An isoleucine on a short strand near the N terminus stood out at this site, with three binder side chains gathered around it. It belonged to the target, preprotein translocase subunit SecG from Pasteurellaceae, which presented this strand beside a group of helices. All structures and effects on binding described here came from computer prediction, not from measurements at the bench.

Target sequence: MTETISVNHHTFQTLAIQSLRYCMGRRTFAVIDCVEFIREHWQDLTKHTKAIIIRDLDEALQSHEDDLRDNRGYCYLGDQCDYQKWKNLRKWINSQPSES

Starting minibinder, 93 residues: SIQVRMKKTPLKQVFFLKILLDLITGEYIEKVESGELERSEEIIDLIKEAYDLVDEILKKIEEKGEKANEDEEIAELLRRLMRVLWRLQKLMQ

The two are predicted to dock like this:
Amino acid sequence: MTETISVNHHTFQTLAIQSLRYCMGRRTFAVIDCVEFIREHWQDLTKHTKAIIIRDLDEALQSHEDDLRDNRGYCYLGDQCDYQKWKNLRKWINSQPSES
Amino acid sequence: SIQVRMKKTPLKQVFFLKILLDLITGEYIEKVESGELERSEEIIDLIKEAYDLVDEILKKIEEKGEKANEDEEIAELLRRLMRVLWRLQKLMQ
Repeated sequence: MTETISVNHHTFQTLAIQSLRYCMGRRTFAVIDCVEFIREHWQDLTKHTKAIIIRDLDEALQSHEDDLRDNRGYCYLGDQCDYQKWKNLRKWINSQPSES
Repeated sequence: SIQVRMKKTPLKQVFFLKILLDLITGEYIEKVESGELERSEEIIDLIKEAYDLVDEILKKIEEKGEKANEDEEIAELLRRLMRVLWRLQKLMQ
């Protein structure tokens, strides 16, 4: 049995953004959980929130790719497995209806 | 409201709830500073209770290791934390 928590619509928008930023910055086991959360709730997000998430993902992906190009000892989004999860999320977003 | 399904493990649950708590706390501070809300001892006490619950849950997870995933005491603490977080949201609306 899975427990649920209720979150006000306004608060939920910020929660989605903050969860994304936190998980990208930590480069932890939370990556898969954050990706699943964003995908599950994409339709609950406003156009504004979606735009912020897309921008943050694009910036993070670019930072990671710059780290790779510059041959750094570590990269912004962690290892290749975590990077690929974020890249796949960004690709999945492109496959979603534009806006409501 | 949006119904959010909790993750399977207590550690993942408390991680998620901590993010929500930090968000709620920040929103409260901003609203008080802007004058949208007045300072409320009830809200402040609930925020303190929520942070204490987070700390207690993390401590018990560390103490119990793999047994934490099936521990009823941790599950009850998580349910209390969820109730406090919902009450905070209600009071700030």

The binder's first strand paired backbone to backbone with the target strand carrying that isoleucine, I5. Binder helix 1 lay against the target's helices, and helix 4 ran along the target's strand. Each trial made one change to the template, meaning the best design so far.

## Trial 1: R79M

Binder R79, in helix 4, lay against target E3 and formed a salt bridge with it. In the R79M variant, predicted recognition of the target was poorer than in the template. Methionine still touched E3 but could not pair with its charge, which probably explained the loss. Binder L20 also lost contact with target L15. R79 stayed.

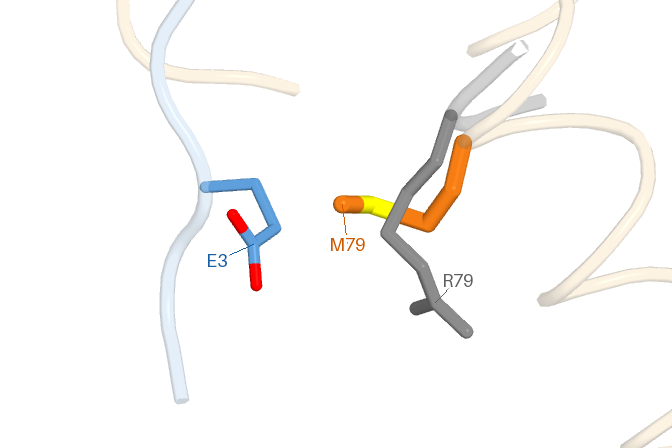
R79M beside target E3, with the old side chain in gray, the new one in orange and the target in blue. Here and below, any dashes link polar atoms that lie close in one sampled model; the discussion ignores those that don't recur across predictions.

## Trial 2: Q3E

On the binder's strand, Q3 touched target S6 and hydrogen-bonded to it. All told, the Q3E variant was predicted to bind the target no differently. Glutamate kept those contacts and added a hydrogen bond to target T4, while binder K7 left target D33. Either side chain apparently suited these small hydroxyl-bearing neighbors, and Q3 was retained.

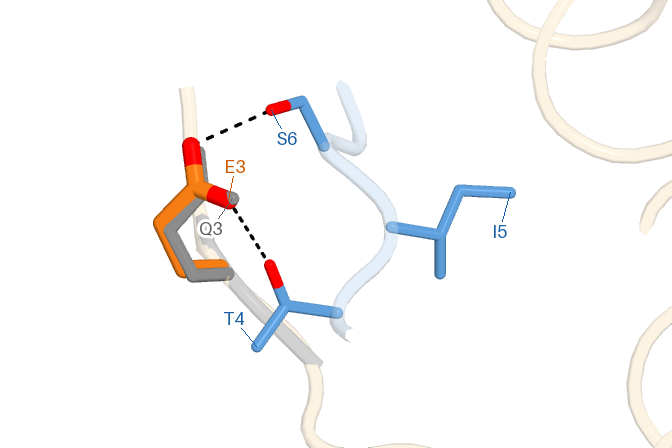
Q3E with target T4, I5 and S6.

## Trial 3: L85F

Binder L85, in helix 4, rested on target I5. With L85F in place, the binder was expected to hold the target more loosely. Phenylalanine still reached I5, but contacts shifted elsewhere: binder L23 traded target T11 for Q18, and binder L20 lost target L15. The bulkier ring may have nudged the binder out of position. The change was dropped.

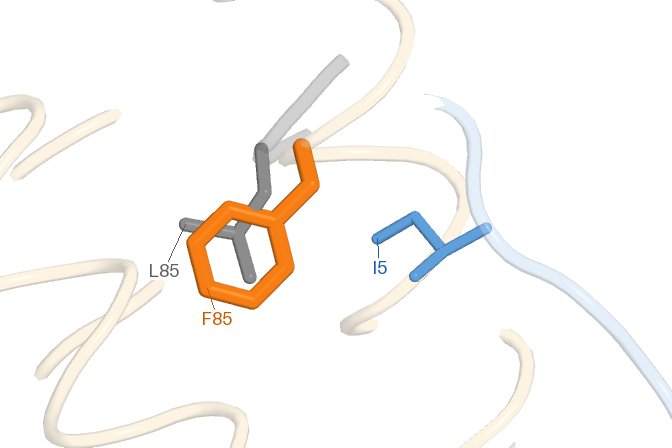
L85F beside target I5.

## Trial 4: L85M

The same leucine on target I5 next became methionine. In the L85M variant, modelled recognition of the target was poorer. Methionine made no stable contact, and binder L20 again lost target L15. Together, the two replacements suggested that leucine's compact, branched shape mattered beyond its hydrophobicity, and L85 remained.

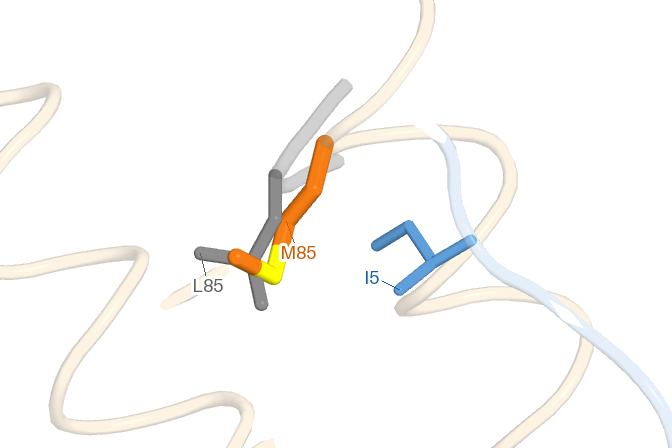
L85M beside target I5.

## Trial 5: F15Y

In helix 1, binder F15 leaned on target Y22 and R26. Predicted recognition in the F15Y variant equalled that of the template. Tyrosine, which adds only a hydroxyl, found no lasting partner, and binder K7 and L23 lost target D33 and T11, respectively. The contacts did not explain why these losses went unpenalized. F15 stayed.

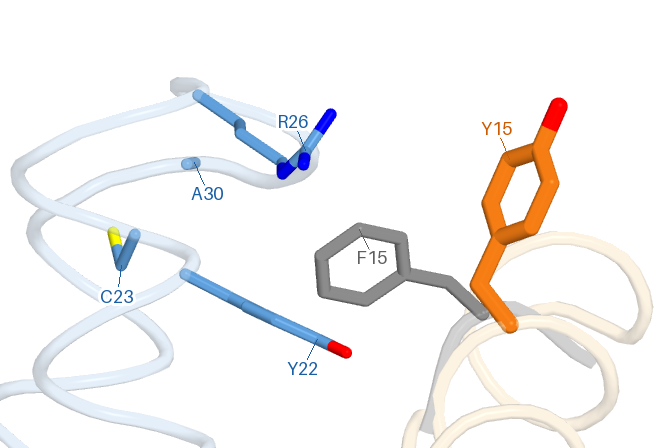
F15Y with target Y22, C23, R26 and A30.

## Trial 6: M6H

Binder M6, in the loop after the first strand, made a backbone hydrogen bond with target E3 and nestled against E3 and I5. Overall, the M6H variant was predicted to bind far more weakly. It could not be placed reliably on the target, so its contacts were unknown. A rigid, polar ring was plausibly a poor substitute for a flexible, nonpolar chain beside I5. M6 was kept.

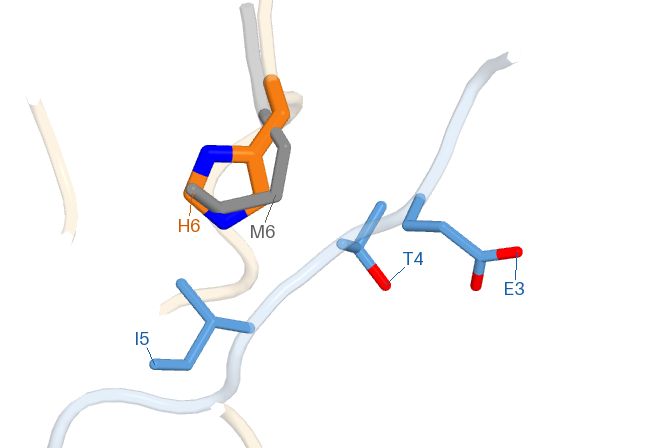
M6H with target E3, T4 and I5.

## Trial 7: Q3T

Binder Q3, the hydrogen-bond partner of target S6, was shortened to threonine. With Q3T, the binder was computed to hold the target as before. Threonine touched target T4 and gave up the bond to S6. Since glutamate had also been neutral, the strand pairing probably depended little on this side chain. The template was unchanged.

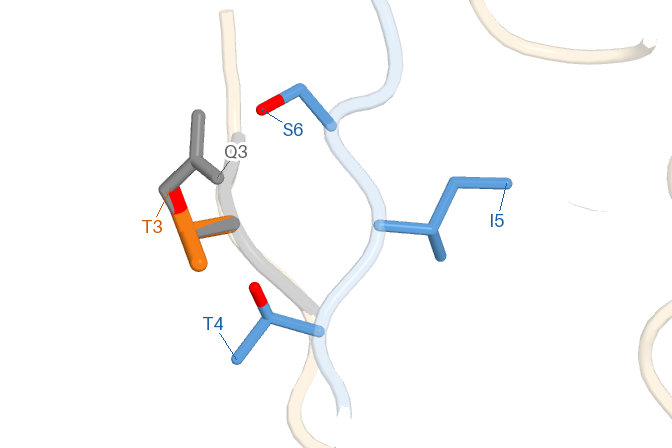
Q3T with target T4, I5 and S6.

## Trial 8: W86E

The large ring of binder W86, in helix 4, lay against target S6. In the W86E variant, predicted recognition was far better. Glutamate touched both I5 and S6 of the target and hydrogen-bonded to the S6 backbone. Binder S1 also gained a hydrogen bond to S6, and binder Q89 settled against target N8. A carboxylate can accept a hydrogen bond from an exposed backbone NH, which likely suited this strand better than a bulky ring did. W86E entered the template.

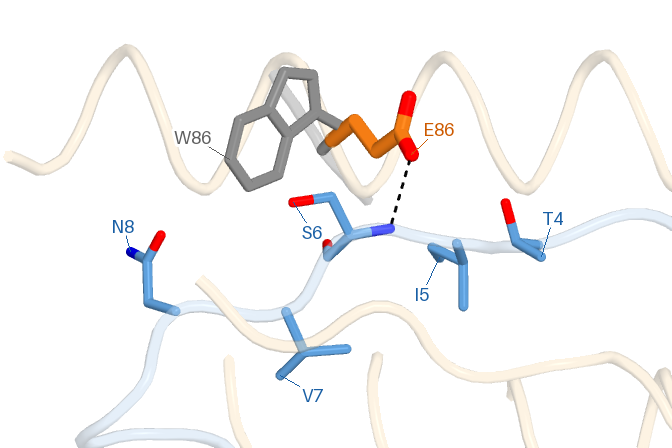
W86E with the target segment from T4 to N8.

## Trial 9: E86N

Binder E86, with its hold on target I5 and S6, was then replaced by asparagine. Recognition in the E86N variant was modelled as poorer than in the template. Asparagine only grazed both residues, and the backbone bond disappeared. Polarity alone seemed insufficient: glutamate's reach, its charge or both probably counted. E86 stayed.

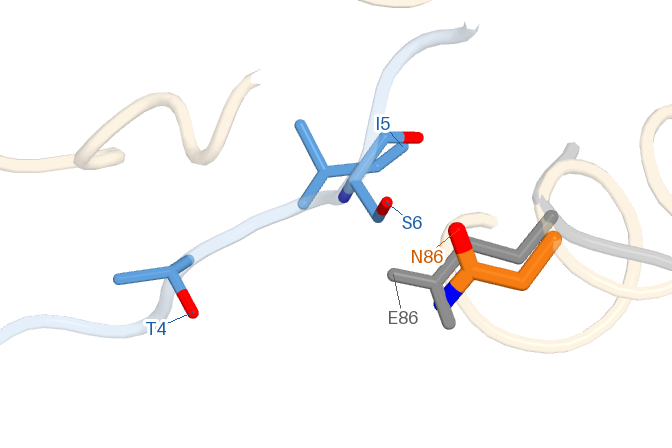
E86N with target T4, I5 and S6.

## Trial 10: L23V

Binder L23, in helix 1, touched T14 and L15 on a target helix. All told, the L23V variant was predicted to bind more strongly. Valine sat against target T14 and Q18, binder I19 also reached Q18, and binder Q3 gained a hydrogen bond to target T4. The smaller side chain may have let the helices fit together more snugly. L23V was carried forward.

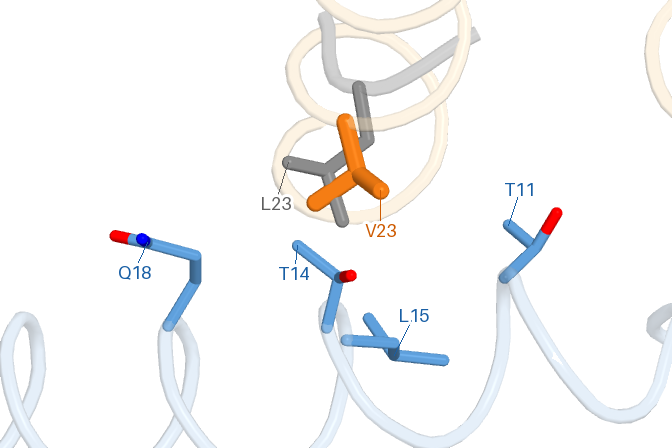
L23V with target T11, T14, L15 and Q18.

## Trial 11: Q13V

Q13 of binder helix 1 touched the target's first residue, M1. Given Q13V, the binder was expected to bind as before. Valine kept that contact, and binder K8 gained a backbone bond to M1 and a salt bridge to target D33, while binder Q3 lost its bond to target T4. Chain ends are often mobile, so contacts to M1 may have been worth little. Q13 remained.

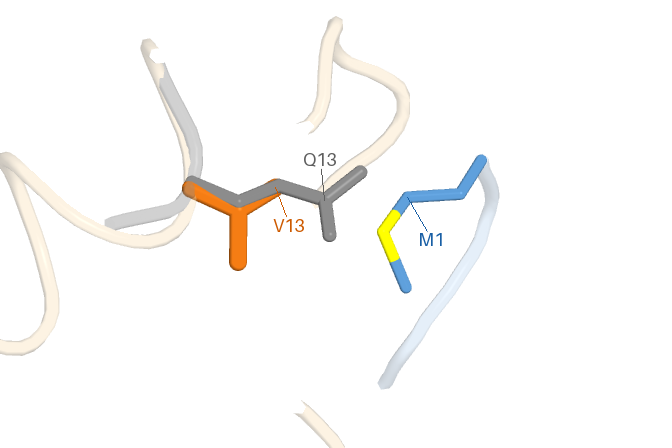
Q13V beside target M1.

## Trial 12: I24L

Binder I24, in helix 1, only brushed target T11. In the I24L variant, predicted recognition was intact. Leucine made fuller contact with T11, but this small, partly polar partner presumably offered little nonpolar surface to bury. The template kept I24.

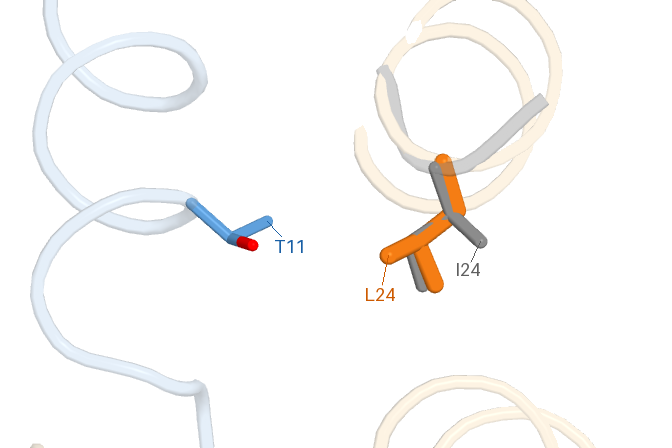
I24L beside target T11.

## Trial 13: V4I

On the binder's strand, V4 paired with the backbone of target I5 and pressed against target F12 and F37. Computed recognition in the V4I variant matched that of the template. Isoleucine preserved these contacts and also reached target V7. The hydrophobic patch seemed to have room for an extra carbon without rewarding it, and V4 stayed.

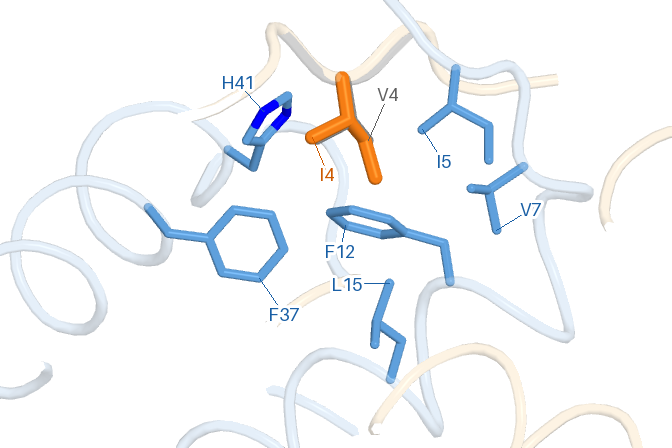
V4I with target I5, V7, F12 and F37.

## Trial 14: L20M

Binder L20, in helix 1, bridged target V7 and L15. On balance, the L20M variant was predicted to bind no differently. Methionine retained both partners and added target I5. Its greater flexibility may have offset the extra contact, since a mobile chain costs more to fix in place. L20 was retained.

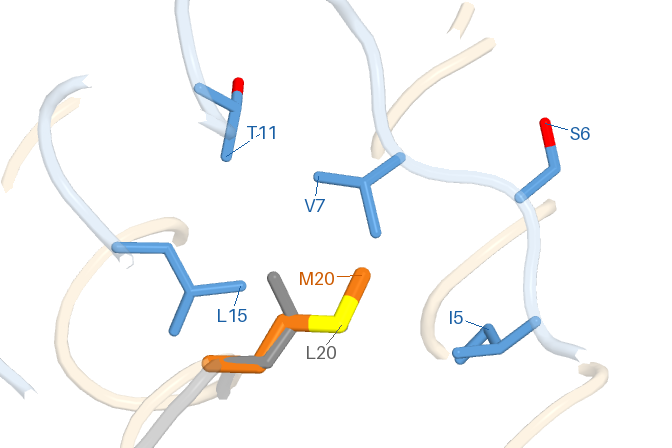
L20M with target I5, V7 and L15.

## Trial 15: K12R

Near the start of helix 1, binder K12 lay against target F29 and D33 and formed a salt bridge with D33. Once K12R was made, the binder was predicted to hold the target more tightly. Arginine kept the same contacts, while binder R5 came against target T2 and binder D22 against target Y22. Its flat guanidinium group may have served the aromatic ring and the carboxylate better than lysine's amine. K12R joined the template.

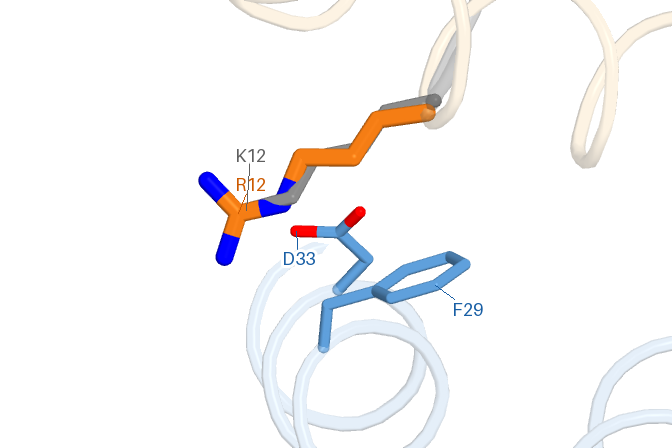
K12R with target F29 and D33.

## Trial 16: Q3E

Binder Q3, by now hydrogen-bonded to both T4 and S6 of the target, again became glutamate. In this Q3E variant, modelled recognition was essentially unchanged. Both bonds persisted, and binder Q89 gained a contact with target V7. The hydroxyls apparently accepted an amide or a carboxylate equally well. Q3 stayed.

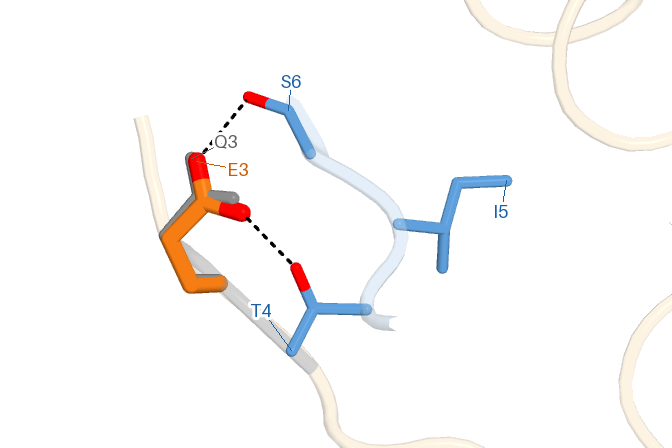
Q3E with target T4, I5 and S6.

## Trial 17: I19E

Binder I19, in helix 1, sat among target L15, Q18, S19 and Y22. In the I19E variant, predicted recognition fell below that of the template. Glutamate hydrogen-bonded to S19 but lost the broad packing, and binder L11 and F15 lost target F29 and C23, respectively. The new bond probably could not repay those losses and the cost of drawing a charge out of water. I19 was kept.

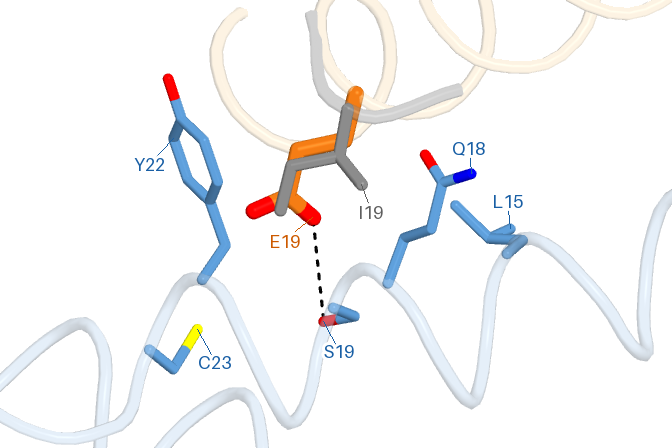
I19E with target L15, Q18, S19 and Y22.

## Trial 18: L11Y

Binder L11, early in helix 1, touched target F29. All told, the L11Y variant was expected to bind no differently. Tyrosine also rested on F29, and binder Q89 added contacts with target V7 and N8. An aromatic ring seemed to offer F29 no more than leucine had, and L11 remained.

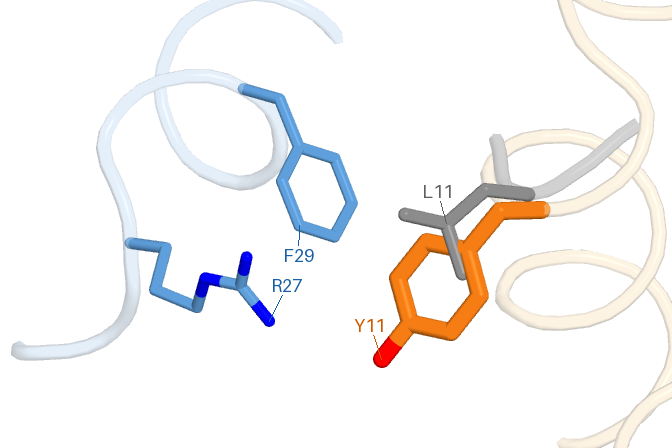
L11Y with target R27 and F29.

## What the predictions favored

The best design carried W86E+L23V+K12R. It ranked far above the start in predicted binding, and its interface was modelled with confidence.

Final sequence: SIQVRMKKTPLRQVFFLKILLDVITGEYIEKVESGELERSEEIIDLIKEAYDLVDEILKKIEEKGEKANEDEEIAELLRRLMRVLERLQKLMQ

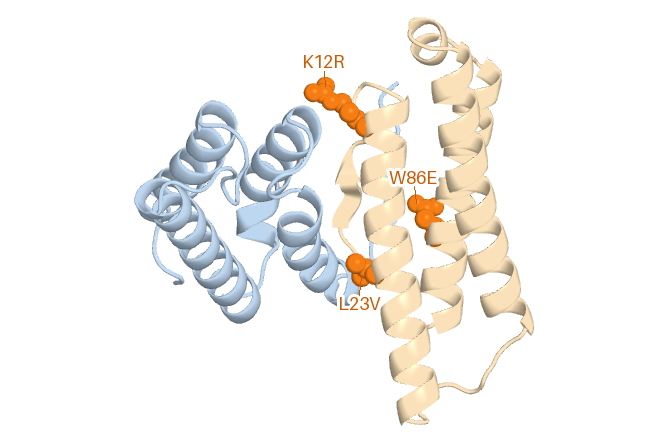
The whole final complex, with the target in pale blue, the binder in pale orange and side chains that differ from the start as orange spheres.

Along the target's strand, the predictions favored backbone pairing through binder I2, V4 and M6, with nonpolar side chains at 2 and 4 covering target F12 and F37. Binder M6, M82 and L85 surrounded target I5. Nearby, they favored a positive charge at binder 79 for target E3, and glutamate at binder 86 to reach the backbone of target S6.

On the target's helices, they favored arginine at binder 12 against target F29 and D33, a hydrophobic side chain at binder 19, and compact valine at binder 23. Binder positions 3, 4, 11, 13, 15, 20 and 24 tolerated the replacements tried, without predicted gain. The binder choices they disfavored were methionine at 79, phenylalanine or methionine at 85, glutamate at 19, asparagine at 86 and, most strongly, tryptophan at 86 and histidine at 6.